# Reading a minibinder interface, swap by swap

The target is a bacterial protein containing a putative ATP-dependent zinc protease domain: MKKQELLVIGWREWLDLPELQIKQMKAKIDTGARSSALHAFHIEQFQDEGKPMISFSVHPYQRDTHHTVIAQAQVLEWRLVRNSGGVAQLRPVIQTRVKLGEKQWPIELTLTNRDVMGFRMLLGREAVRQRFLVDPGHSFVLSHPRA

The starting design is an 82-residue helical minibinder: QPLSANAKEVIRRLREAKARAERAGRSVAVQIAEVMTQLALKGKGEVLYEILKGKELTQATLEEGLRELNPNKRAQYRAANQ

Predicted starting complex, target first:
Amino acid sequence: MKKQELLVIGWREWLDLPELQIKQMKAKIDTGARSSALHAFHIEQFQDEGKPMISFSVHPYQRDTHHTVIAQAQVLEWRLVRNSGGVAQLRPVIQTRVKLGEKQWPIELTLTNRDVMGFRMLLGREAVRQRFLVDPGHSFVLSHPRA
Amino acid sequence: QPLSANAKEVIRRLREAKARAERAGRSVAVQIAEVMTQLALKGKGEVLYEILKGKELTQATLEEGLRELNPNKRAQYRAANQ
């Protein structure tokens, strides 16, 4: 049987998080990280009918601290994530849908208060595997912010 | 809302574990103990008391306890993504 052909994406793309009402956010495609990550702040835990919940804020656009999205989601788990500098951080994990080009699918998304990476979001290996091939030499292959 | 005796006890143990971890430079244990303390204050005190009862509060046992808080939700999420 022939393998299904995978669309090509660049090392960074524009994507949407429709359930969080975020559109056209720049994300790095990071095959070196298993989990996806979203930069968030004002991260607060609460309970809703016994379900662990989290409230958080996002500045989805680079260099723009005036556009703030406030969202809530159920916490799937707390996950220990180590960065390239060896620093471990305990992060809440949510499930949300991502849209990239014409593809839309659920991902696990860790929330972190770090902005050191130069992106608001990293799309990790588990979100990309078996869906795309990544071209590290090009940007915005499948997505265009005005297209 | 007053906390139960079990919730107060587990919070006391978690705060002690956090302090020990801070002195030892164990950043992960500090973070887990703080998250669990907030969960206990916000309604999970009895559950955490039972999960942690009889255990030495080390990084490993705290990590296990955090996973035990939501075992069915992880399974449900994994099944839904099959």

The site lies mostly on the target's β-strands. It mixes polar side chains (Q45, Q47, Q74, Q95), charged ones (K51, E77, R79, E108) and hydrophobic ones (F46, P52, L76, W78, L80, L90).

All structures and binding changes here are computed, not measured. Each variant is built on and compared with the current lead, initially the starting design.

## 1. K73Y

Let's talk about K73Y, in binder helix 4. It is predicted to hurt binding. A flexible cation becomes a bulky aromatic, but neither design can be placed reliably on the target, so contacts cannot explain the loss. K73 stays.

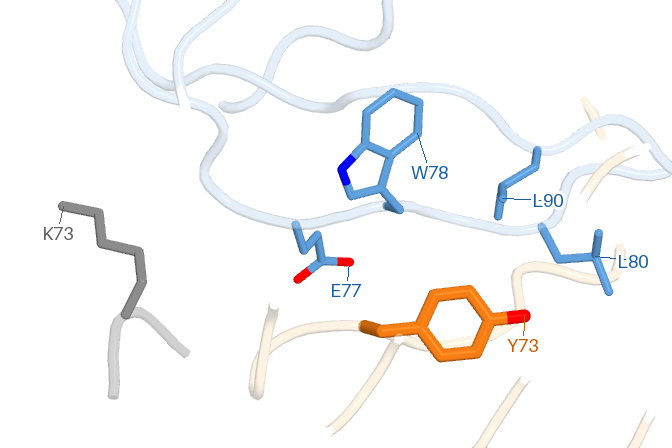
K73Y near target E77, W78, L80 and L90, with the old binder laid onto the new pose, the old side chain gray, the new one orange and target residues blue. In every panel, a dashed line is a polar contact in that particular model; the description keeps to bonds found in a majority of the models.

## 2. L66M

With L66M, also in helix 4, predicted binding stays about where it is. Methionine is a more flexible hydrophobe of similar size, and the binder's placement remains uncertain. The lead keeps L66.

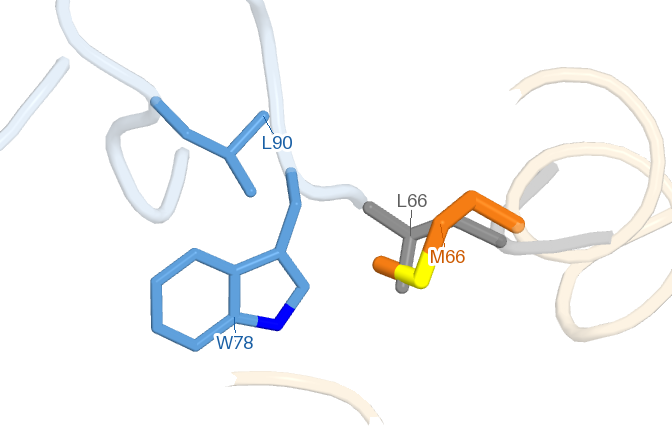
L66M beside target W78 and L90.

## 3. R74Y

After R74Y, the binder is expected to hold the target more loosely than the current lead does. Helix 4 trades a positive charge for an aromatic ring, again with no trustworthy pose to interpret. The swap is dropped.

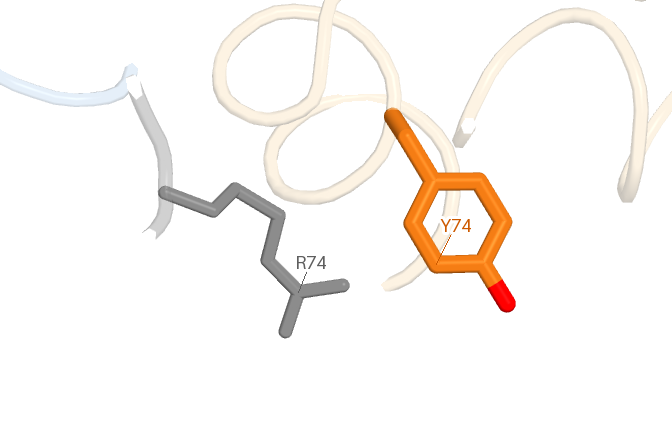
R74Y, with the old binder laid onto the new pose and no target residue close enough to draw.

## 4. K42N

K42N makes the binder bind better in the prediction. The complex now has a credible pose, in which N42, in the loop between helices 2 and 3, grazes target Q45, F46 and Q47. Such light contact suggests that shedding lysine's length or charge may matter more than anything asparagine adds. This variant becomes the current lead.

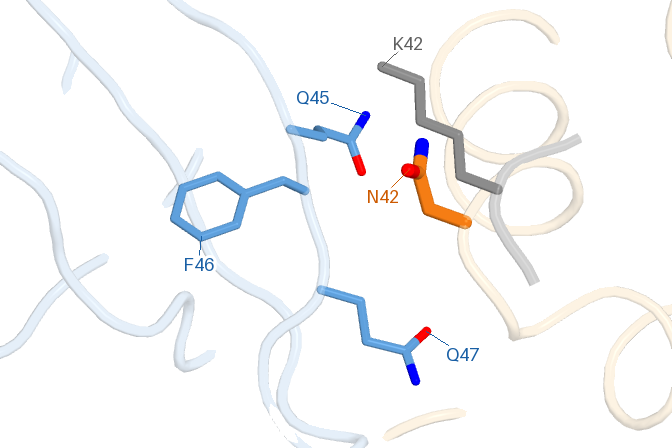
K42N beside target Q45, F46 and Q47.

## 5. K44Q

Let's turn to K44Q, in helix 3. It is predicted to help binding. Lysine and glutamine both merely brush target Q47 and G50, so the contacts do not explain the gain. One possibility is that a neutral side chain is more comfortable in the region of target K51. Q44 is carried forward.

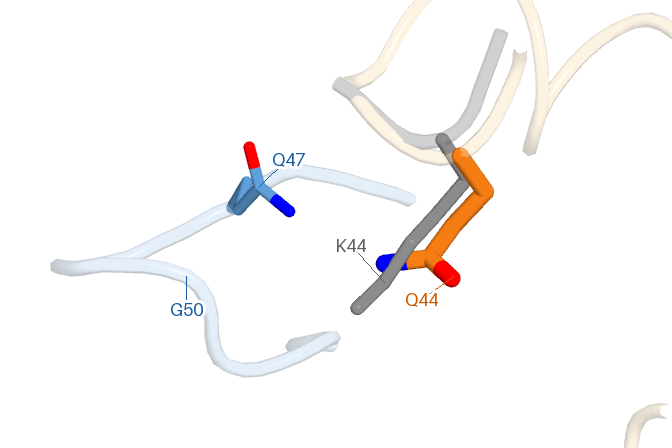
K44Q beside target Q47 and G50.

## 6. A19E

What happens with A19E is that computed binding hardly moves. This helix 1 position makes no lasting contact with the target as alanine or glutamate, which may be why it tolerates a charge. The pose shifts and binder L66 settles against target W78, without a clear benefit. A19 stays.

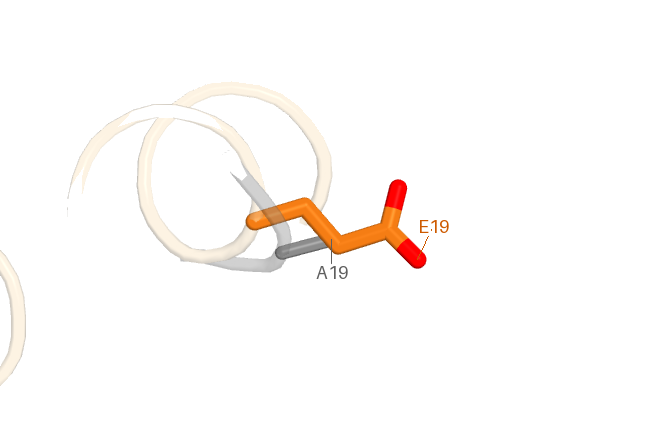
A19E, with no target residue near enough to show.

## 7. Q31E

After Q31E, the modelled grip on the target is looser than the current lead's. Q31, in helix 2, rests against target L90 and hydrogen-bonds to the backbone of A88 and L90. Glutamate keeps the L90 interactions but loses the bond to A88.

Glutamine's amide can both donate and accept hydrogen bonds, whereas a charged carboxylate only accepts. The missing donor probably accounts for the loss, and Q31 is retained.

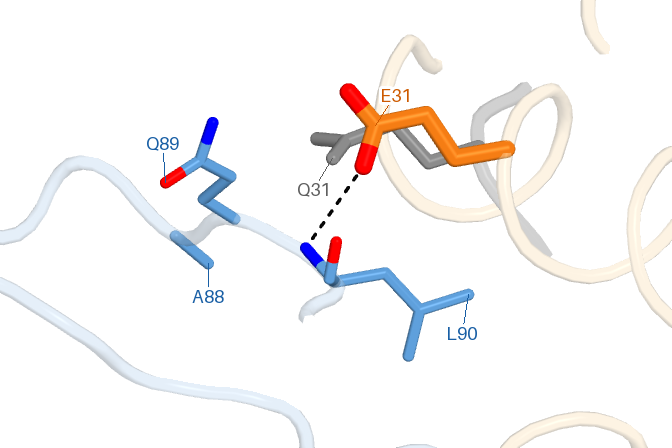
Q31E beside target A88, Q89 and L90.

## 8. L66F

L66F makes predicted binding far worse. From helix 4, leucine only skims target W78 and L90, while phenylalanine presses against both and the pose shifts. The rigid ring may fit only by displacing the binder from a better arrangement, so more contact need not mean a better interface. L66 stays.

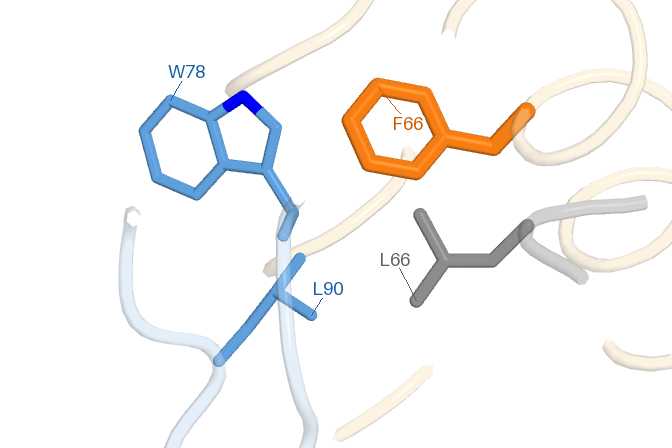
L66F beside target W78 and L90.

## 9. N42Q

Let's talk about N42Q, which is predicted to hurt binding. The loop asparagine lies lightly across target Q45, F46 and Q47, whereas glutamine leans on Q47 alone. The amide is the same but reaches one methylene farther, suggesting that this spot prefers a short side chain, as the comparison with lysine also implies. The lead keeps N42.

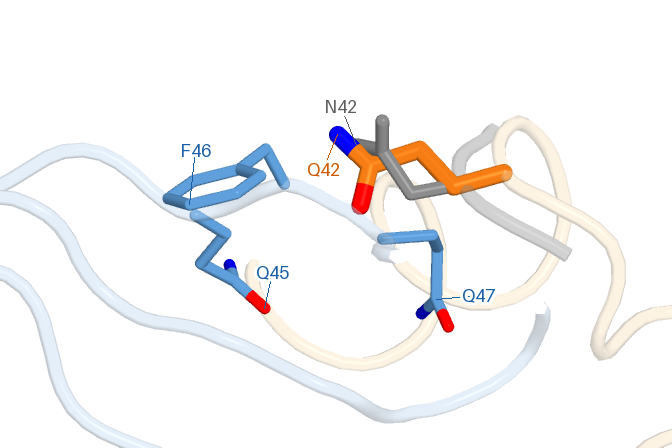
N42Q beside target Q45, F46 and Q47.

## 10. Q31Y

With Q31Y, predicted binding falls sharply. Glutamine ties helix 2 to the backbone of target A88 and L90, but with tyrosine the binder has no dependable placement at all. A large ring presumably cannot reproduce the amide's hydrogen-bond geometry. Together with Q31E, this points to Q31 as an anchor, and it stays.

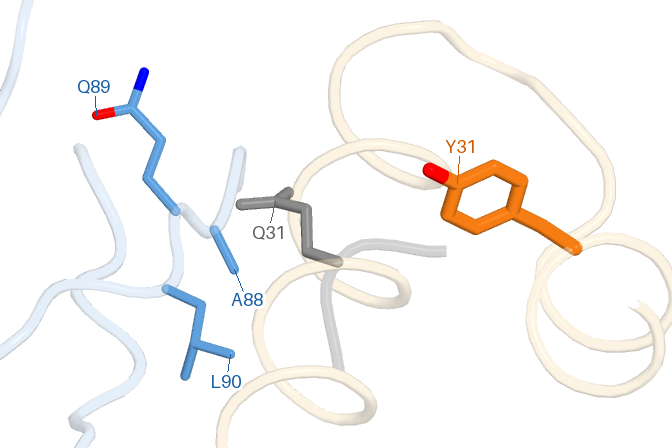
Q31Y laid onto the earlier design's pose, beside target A88, Q89 and L90.

## 11. L39S

After L39S, the binder is expected to hold on more tightly than the current lead does. Leucine, in helix 2, makes only glancing contact with target Q45 and W78, while serine hydrogen-bonds to Q45. Elsewhere, the backbone of binder V35 gains a hydrogen bond to target Q45, binder N42 packs against that same glutamine, and binder L66 meets target W78.

A small hydroxyl side chain seems to give target Q45 both room and a polar partner. S39 joins the lead.

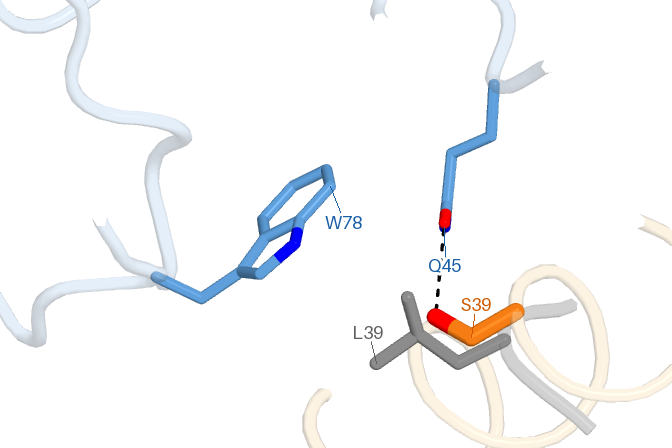
L39S beside target Q45 and W78.

## 12. S39I

S39I makes the binder bind worse in the model. Serine's hydrogen bond to target Q45 gives way to faint contact with Q45 and W78, much as with leucine. The backbone of binder G43 also loses its hydrogen bond to target Q47. Both branched hydrophobes thus trail serine, consistent with a small polar preference. S39 stays.

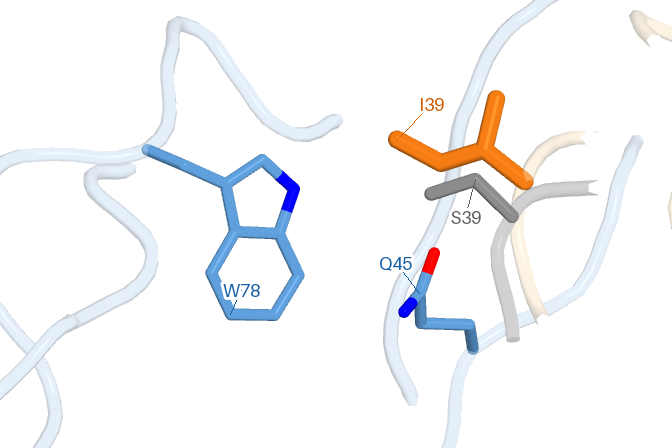
S39I beside target Q45 and W78.

## 13. K73L

Let's consider K73L. It is predicted to help binding greatly. Lysine lies against target L76, whereas leucine sits on target P52. Nearby in helix 4, binder N70 gains packing against target E77 and a hydrogen bond to the backbone of W78, and in helix 2, Q38 meets target Q45. In exchange, binder G43 loses its backbone bond to target Q47, and binder L66 its packing against target L90.

A compact hydrophobe plausibly suits the proline ring and seats helix 4 better. Removing the charge may not be enough, since tyrosine fares worse than lysine, although in the starting design. L73 is carried forward.

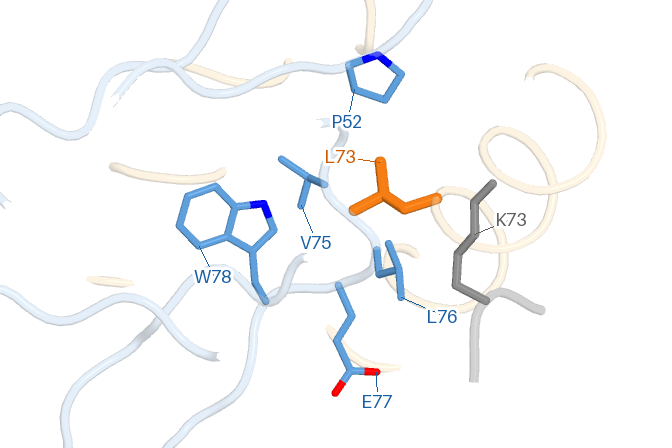
K73L near target P52, V75, L76, E77 and W78, with the old binder laid onto the new pose.

## 14. I32Q

What happens with I32Q is that predicted binding roughly stays put. Isoleucine, in helix 2, packs against target L90, which glutamine scarcely reaches. Meanwhile binder L66 regains packing against target L90, and binder N70 adds some against target W78, perhaps offsetting the loss. The lead keeps I32.

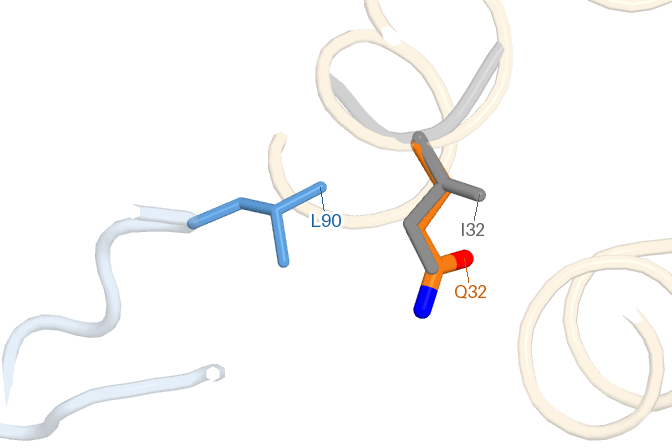
I32Q beside target L90.

## 15. R74N

After R74N, the binder is predicted to hold on about as tightly as the current lead. Arginine rests on target L76 and forms salt bridges with E77 and E108, but also sits near the target's positive R79. Asparagine keeps the L76 packing and hydrogen-bonds to that residue's backbone. This bond, along with relief from repulsion, may balance the lost salt bridges. R74 stays.

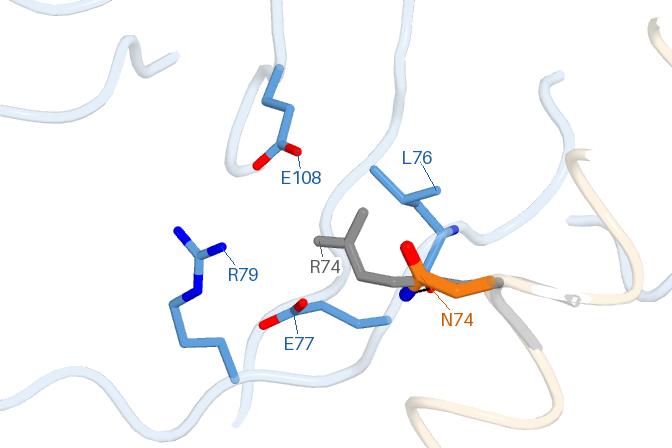
R74N among target L76, E77, R79 and E108.

## 16. R74V

R74V makes computed binding worse. Valine packs against target L76 and E77 but offers neither arginine's salt bridges nor asparagine's backbone bond. Binder Y77 also loses its hydrogen bond to target Q95. The position appears to prefer a strongly polar side chain, which would also fit the earlier setback with the largely aromatic tyrosine. The swap is dropped.

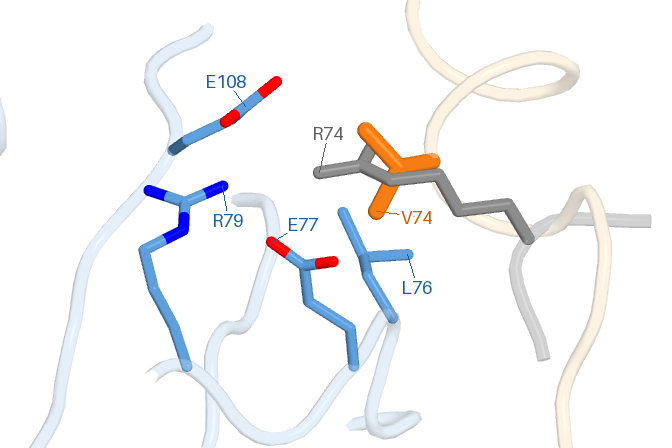
R74V among target L76, E77, R79 and E108.

## What this target wants from a binder

The best design is variant 13, which carries L39S/K42N/K44Q/K73L and is predicted to bind far better than the start, with a confidently modelled interface: QPLSANAKEVIRRLREAKARAERAGRSVAVQIAEVMTQSALNGQGEVLYEILKGKELTQATLEEGLRELNPNLRAQYRAANQ

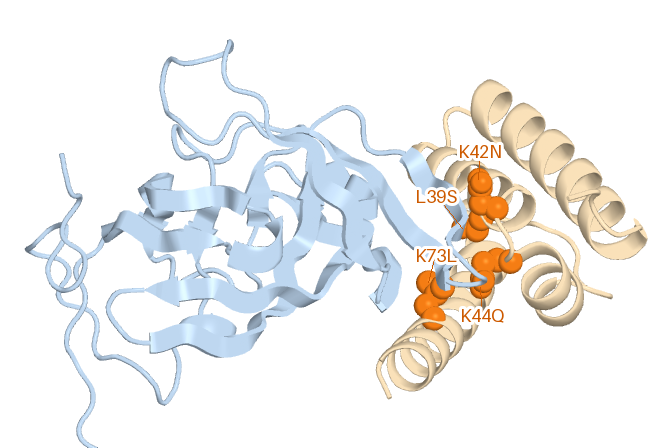
The whole final complex, with the target pale blue, the binder pale orange and side chains that differ from the start as orange spheres.

On binder helix 2, the predictions favor glutamine at 31, bonding to the backbone of target A88 and L90, and a small polar serine at 39, bonding to target Q45. Binder V28, I32 and V35 cover the target's hydrophobic L80, L90 and W78, though position 32 also tolerates glutamine. Just beyond this helix, neutral amides are favored over lysine: a short asparagine at 42 and glutamine at 44.

On helix 4, they favor leucine at 73 against target P52, and arginine or asparagine at 74 to combine packing on target L76 with polar bonds. Binder N70, Y77 and N81 add hydrogen bonds to the target's W78 backbone, Q95 and Q74 respectively, although no swap tests them.

The predictions argue most strongly against tyrosine at binder position 31 and phenylalanine at 66. They also disfavor glutamate at 31, branched hydrophobes at 39, longer side chains at 42, lysine at 73 and valine at 74, as well as tyrosine at 73 or 74 in the starting design.